# Side-chain changes at the interface of a nanobody with a VapC toxin

The target was a bacterial VapC family toxin from a type II toxin-antitoxin system, with this sequence: MRYLLDTHTLLWWIDGQPLSEEANKVLEDFGNDVLVSVVSRWEISIKESKGRLQPPSDLPELIADSGFDVLPVRWAHARRISELPPHHLDPFDRMLVAQAMEESCVILSRDPHLGAYDVDVVRA

The starting binder was a 116-residue nanobody (VHH): QLQLVESGGGLVQAGGSLRLSCTASGSTGKAGWFRQGPGKEREFVAVIIGANAKTYYVDSVKGRFTISRDNAKNTLYLQMNSLKSEDTAVYYCAAKSKYDSFEVYWGKGTRVTVSS

A model of the two together, with the target as the first chain:
């Protein structure tokens, strides 16, 4: 299975915070591909510039050490956003949903708003 | 291409200890141990993930086995204590490359035999 972390789930993982039992089973299974979107890096950068987040300076190495792959933004991902229902306004979450649809990913997240979209979500 | 070489297998008496090593030809992200006992399917034993060394174990080895990693040496370890006859198996090292993590690489395995 392919899984896409939302930004908060990535940060909790990097910080060593406990995740759900379901999320841990996803992460320990070698048959799963776990993806981190460039959109999450973008969101982190915006929050950092506003002084609302201080990510570790070695974040790319921490992602690679975890065995996560980086998912770039492609034209098809950006196009899909226009087809999403207008459930909420967060552009980062809307892009993650669009990417999950295009890439057939299950999203790992605790955000209840993602349940409004036609994507599979595993509680982080 | 990531190459994995296990060592440290052997014959040990029940209640004894053994330490397995796995040397990788490059940096790893997710790395772990599996085992295949006689007439059984290969089963998960332990995994270590990330720089904060998050670890997970199959229930049957919790408290007895410890996975660890030395990233400077590209070496994965499995410390096996309080060994039981049911721990008899071929133990396989498995890892995903740090830079190409969609593929799982496997070692050839090292045999562990626990005698009563």

Residues are numbered sequentially along each chain, not by an antibody scheme. None of these nanobodies was made or assayed; all structures and effects on binding are predictions.

The site combined exposed aromatic side chains, target W13 and F30, with acidic residues including E28, D33, D65 and D69. In the starting model, binder K30, F34, V47, K96 and V104 surrounded target F30, which lay in a loop. Binder I49, N52 and K54 met the helix bearing target W13, while binder G50, A51 and K98 engaged D65 on another target helix. Binder S101 reached target D69 on a strand.

## The N24 helix and the D69 strand

The first step, binder Y56H, ranked lower than the starting design. The tyrosine had formed a hydrogen bond with target N24 and rested against both N24 and E28. The histidine variant could not be placed reliably, so it is only an inference that the smaller ring covered this helix less well. Y56 was retained.

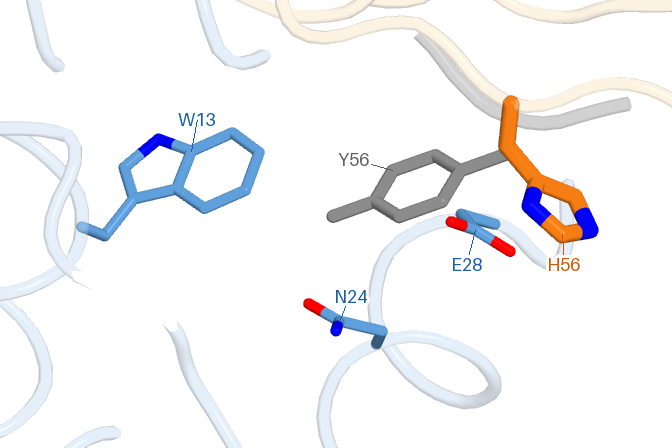
Y56H near target W13, N24 and E28, with the old side chain in gray, the new one in orange and target residues in blue. Dashes in these pictures mark polar contacts in a single prediction; the text counts only contacts that most of the models share.

Binder S101Y was predicted to weaken binding and was not kept. Serine had made a hydrogen bond to target D69, whereas the model gave no dependable arrangement with tyrosine. A bulky ring may have been hard to accommodate beside the strand, although there were no contacts to confirm this.

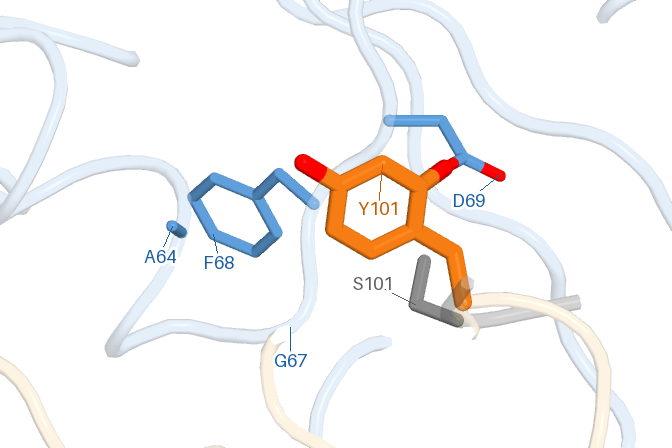
S101Y beside target A64, G67, F68 and D69.

## The D65 helix and the F30 loop

With binder G29A, the modelled interface improved greatly, and the change was carried forward. Glycine had only grazed target A64, D65 and G67; alanine settled against D65, and the adjacent binder K30 gained contact with target E28. The added methyl group may have filled a small gap, and it may also have steadied the binder loop, since alanine allows fewer backbone conformations than glycine.

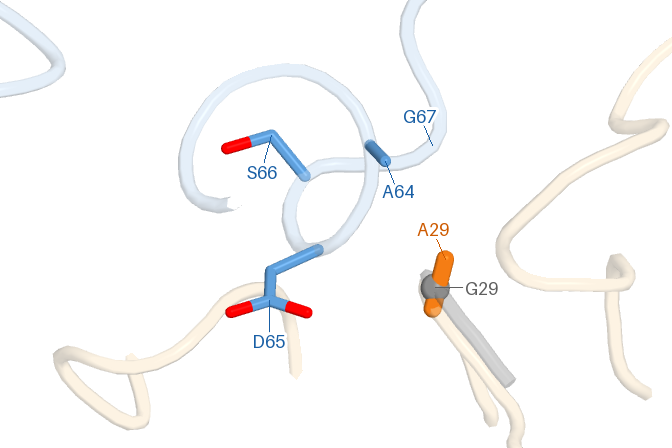
G29A with target A64, D65, S66 and G67.

Binder K30M, made on the A29 design, ranked higher and became the best design so far. Methionine preserved the contacts with target E28 and F30 but gave up lysine's hydrogen bonds to the backbone of target L27 and D29. Elsewhere, binder K96 gained a hydrogen bond to the target F30 backbone, and binder Y99 lost one to target E61. An uncharged side chain plausibly suited the phenyl ring better, because partly burying a lysine charge carries a desolvation cost.

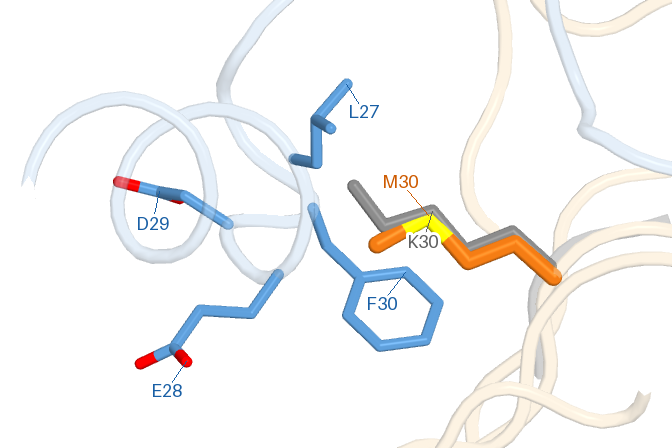
K30M with target L27, E28, D29 and F30.

## Around G67 and D69

Predicted binding was unchanged by binder S101P, so serine stayed. Its hydrogen bonds to target D69 and the G67 backbone gave way to proline contacts with G67, F68 and D69. Those bonds thus appeared replaceable by the close fit of a compact ring.

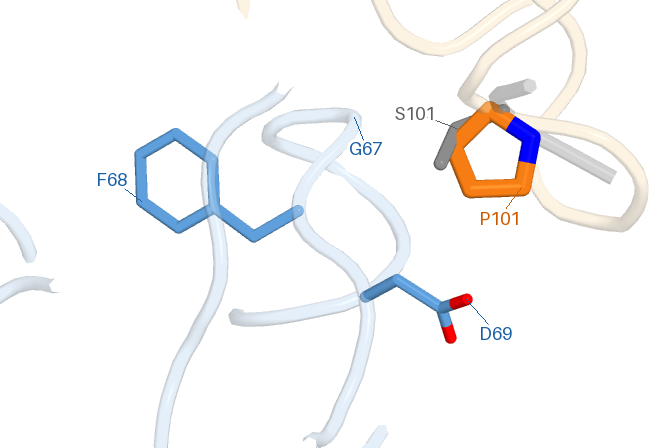
S101P alongside target G67, F68 and D69.

The next step, binder F102T, ranked about level with the best design so far and was not adopted. Phenylalanine had lain against target D69, while threonine only brushed D33 and D69. The aromatic contact with this acidic surface apparently contributed little.

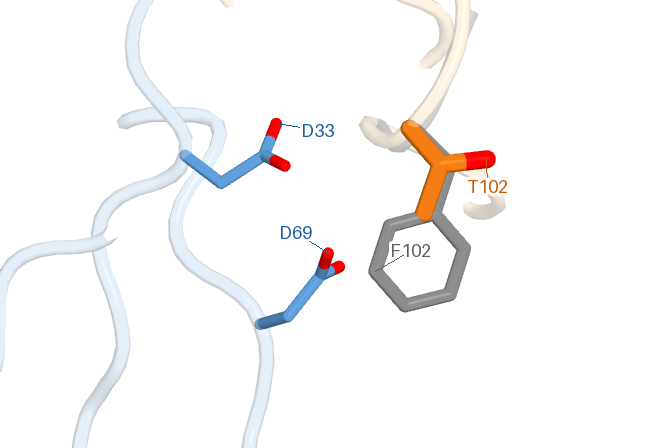
F102T near target D33 and D69.

Binder A29G restored the original glycine, and the modelled interface deteriorated sharply. The firm contact with target D65 reverted to glancing contacts with A64, D65 and G67. This mirrored the earlier step at this position and supported the value of alanine, which was retained.

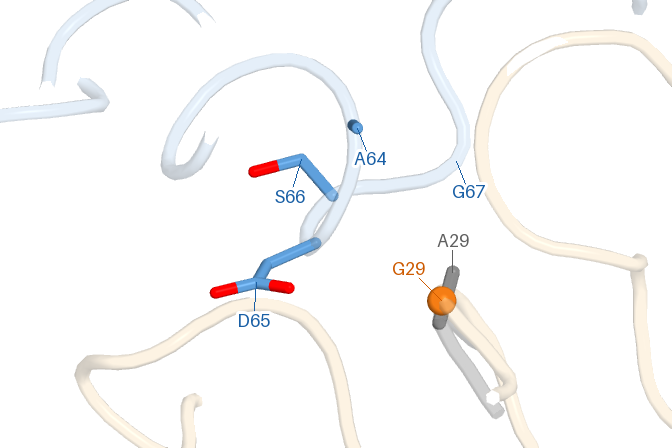
A29G with target A64, D65, S66 and G67.

Binder S97A made no appreciable difference to the ranking and was set aside. Neither residue maintained contact with the target, so removing the hydroxyl presumably took nothing from the interface.

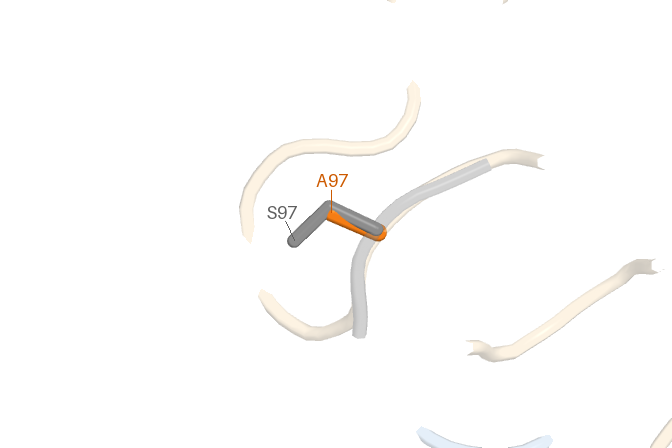
S97A, with no target residue near enough to be drawn.

## The surface between W13 and F30

Binder N52I left predicted binding essentially unchanged, and asparagine was kept. A hydrogen bond to the backbone of target I14 was exchanged for nonpolar contact with target W13, while binder Y99 regained its hydrogen bond to target E61. The gains and the loss may have roughly cancelled.

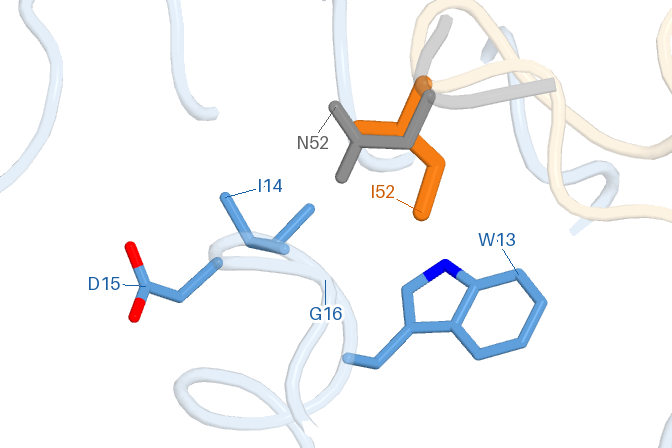
N52I beside target W13, I14, D15 and G16.

Binder V47Y ranked far lower and was discarded. Valine had fitted against target E28 and F30, whereas tyrosine touched W13 and F30. Binder M30 shifted from target E28 to S66, and binder F44 picked up contact with E28. The backbone hydrogen bond between binder G50 and target D65 disappeared, as did the contact of binder K54 with target W13. Such widespread rearrangement suggested that the large ring had displaced the binder from its earlier seating.

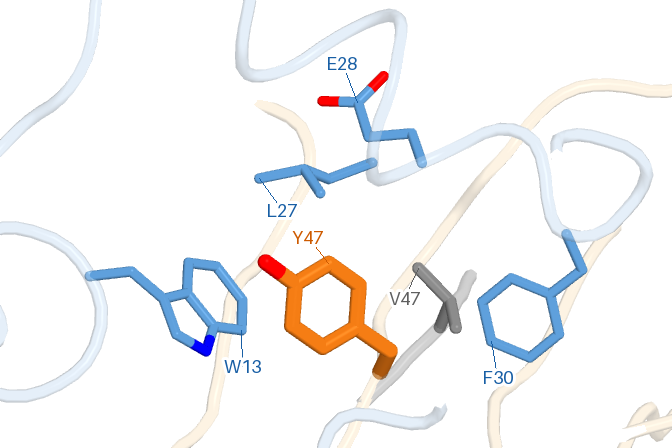
V47Y among target W13, L27, E28 and F30.

Binder K54R was predicted to strengthen binding, and it joined A29 and M30 in the best design so far. Lysine had simply leaned on target W13. Arginine kept that contact, added one with target G16, and formed hydrogen bonds to the backbone of target W12, W13 and Q17. Because both residues are positively charged, the benefit probably came from the guanidinium group, whose spread of donors can reach several backbone carbonyls at the end of a helix.

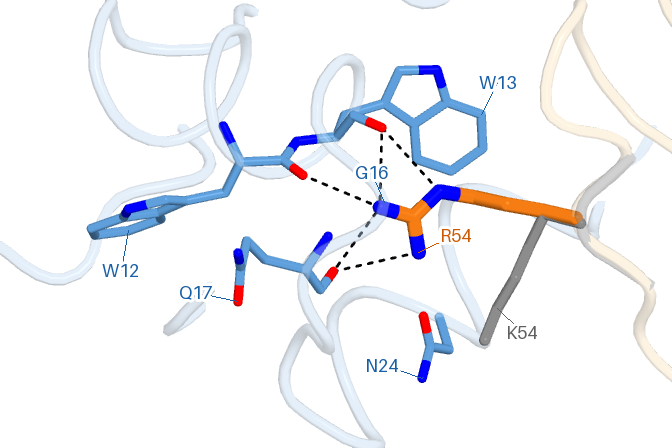
K54R with target W12, W13, G16, Q17 and N24.

Binder N52I was then made with R54 present, and the ranking hardly moved. Asparagine's hydrogen bonds to the backbone of target W13 and I14 were replaced by marginal contacts with W13, I14 and G16. N52 stayed, although its bonds seemed dispensable even without close contact in their place.

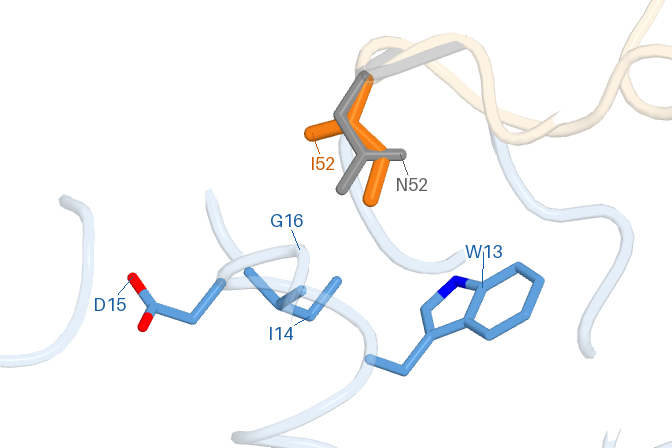
N52I in the R54 design, near target W13, I14, D15 and G16.

## The strands at D33 and D69

On the R54 design, binder S101P neither improved nor reduced predicted binding and was not kept. Proline again lay along target G67, F68 and D69 at the expense of the hydrogen bond to D69, and binder A51 lost contact with target D65. The position had now tolerated proline in both settings, which pointed to bulk as the likelier problem with tyrosine.

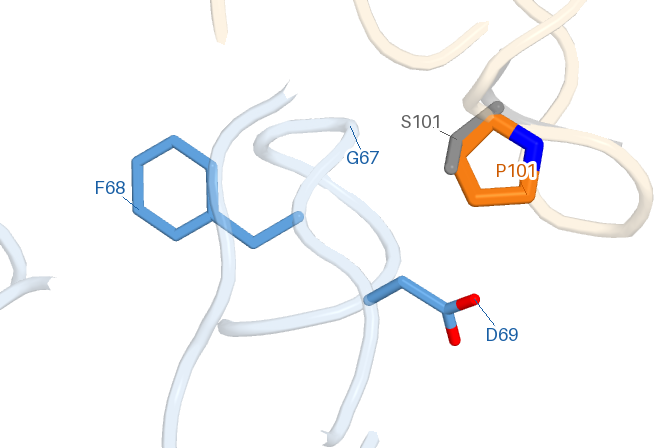
S101P in the R54 design, with target G67, F68 and D69.

Binder F102E ranked about the same as the best design so far, which kept its phenylalanine. The ring had contacted target D33, L35 and D69; glutamate instead placed a negative charge close to D69. Repulsion might have been expected, and the contacts did not explain why there was no clear penalty.

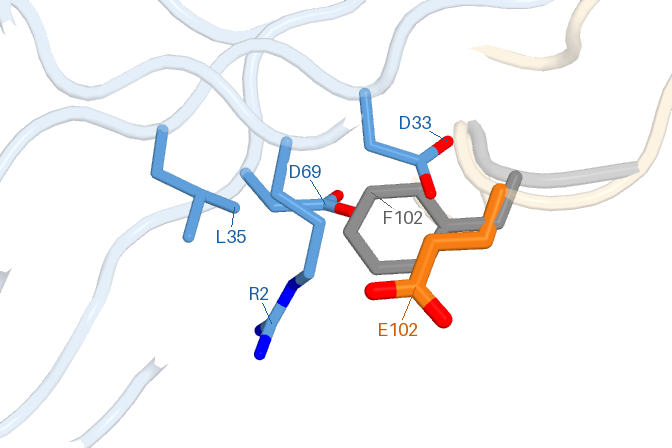
F102E near target R2, D33, L35 and D69.

## E28, F30 and their flanks

Predicted binding was greatly reduced by binder V47L, and valine remained. Leucine touched the same target residues, E28 and F30, while binder Y99 gained a hydrogen bond to target E61 and contact with target A64. These contacts did not account for the loss. Taken with V47Y, the result suggested that the position depended on the small, β-branched shape of valine.

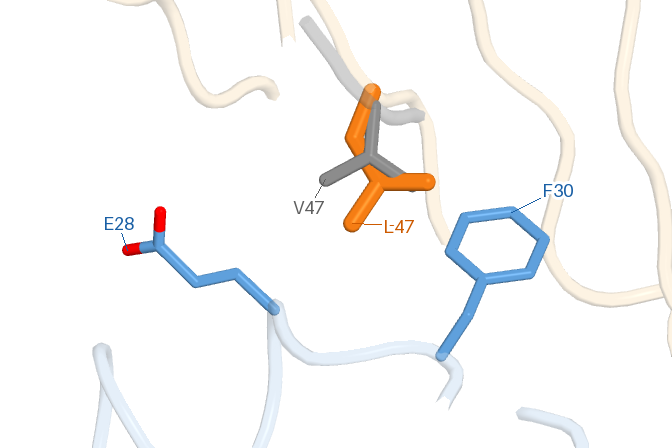
V47L against target E28 and F30.

Binder F102T, repeated on the R54 design, left the modelled interface about as favorable as before and was not adopted. Contacts with target D33, L35 and D69 dwindled to faint ones with D33 and D69. As with the other changes here, losing the ring appeared to cost little.

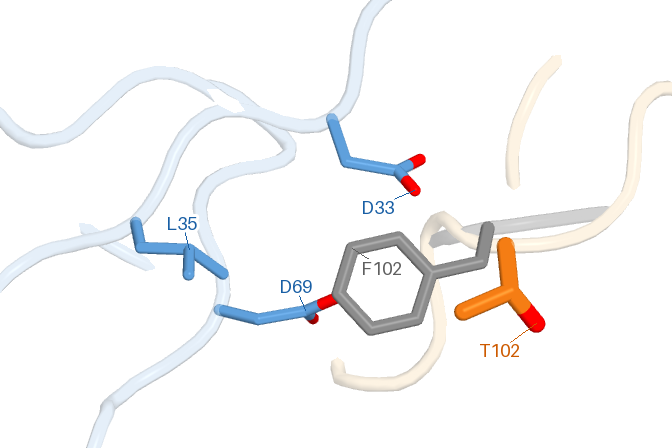
F102T in the R54 design, with target D33, L35 and D69.

The binder reversion M30K ranked lower, so methionine was retained. Lysine recovered its hydrogen bonds to the backbone of target L27 and D29 and still touched E28 and F30. Binder K96 gained a salt bridge to target D33, but binder A94 lost contact with target F30. Nonpolar enclosure of that ring seemed to matter more than the added polar interactions.

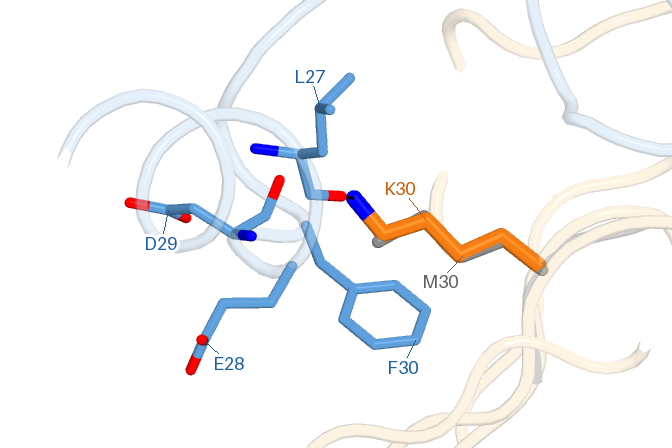
M30K with target L27, E28, D29 and F30.

With binder Y56W, predicted binding was effectively unchanged, and tyrosine stayed. Tryptophan lacked the hydrogen bond to target N24 but covered W13 as well as N24 and E28. Binder Y99 gained a hydrogen bond to target E61 and contact with A64, and binder S101 bonded to the target G67 backbone. Against this, binder A51 parted from target D65, and binder R54 lost its bond to the target W12 backbone. Considered alongside Y56H, this suggested that a large aromatic surface mattered more than the bond to N24.

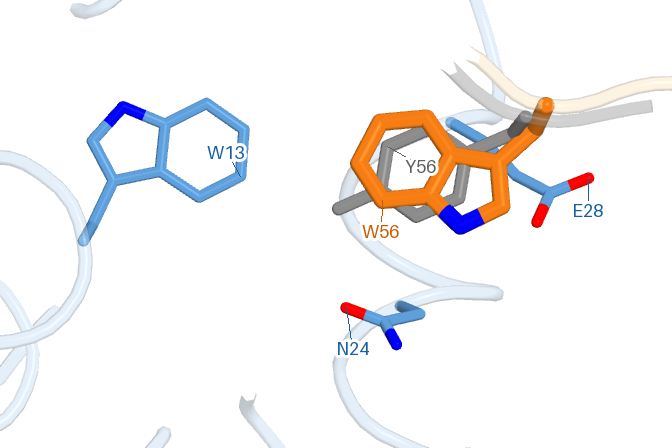
Y56W near target W13, N24 and E28.

## The interface as a whole

The best design overall carried G29A, K30M and K54R. It ranked far higher than the starting nanobody, and its interface was predicted with confidence.

Its sequence was: QLQLVESGGGLVQAGGSLRLSCTASGSTAMAGWFRQGPGKEREFVAVIIGANARTYYVDSVKGRFTISRDNAKNTLYLQMNSLKSEDTAVYYCAAKSKYDSFEVYWGKGTRVTVSS

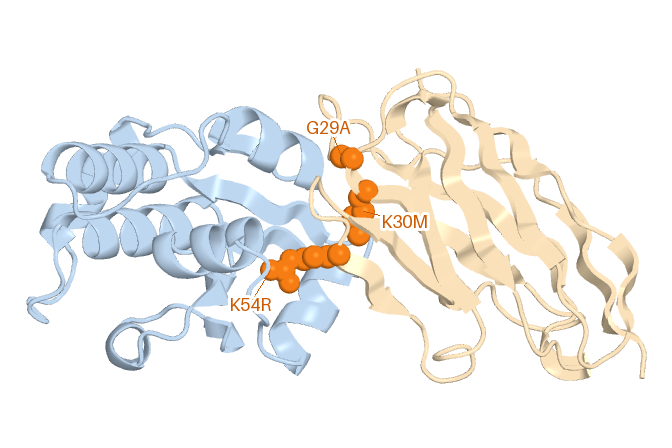
The final complex, with the target in pale blue, the binder in pale orange and side chains that differ from the start as orange spheres.

The predictions favored a close, largely nonpolar enclosure of target F30, formed by binder M30, F34, V47, A94, K96 and V104. Within it, methionine was preferred to lysine at position 30, and valine to either larger residue at 47. On the flanks, they favored alanine at binder position 29 against target D65, arginine at 54 to bond with the backbone around target W13, and tyrosine or tryptophan at 56. Binder G50 and K98 also held target D65, through a backbone hydrogen bond and a salt bridge respectively, but were never varied.

The changes to avoid in the binder, according to the models, were above all glycine at 29 and leucine or tyrosine at 47, followed by lysine at 30, histidine at 56 and tyrosine at 101. Serine and proline served about equally at 101, and positions 52, 97 and 102 were indifferent to the substitutions tried. Added hydrogen bonds accompanied improved predicted binding around target W13, whereas around target F30 the predictions favored shape and nonpolar fit.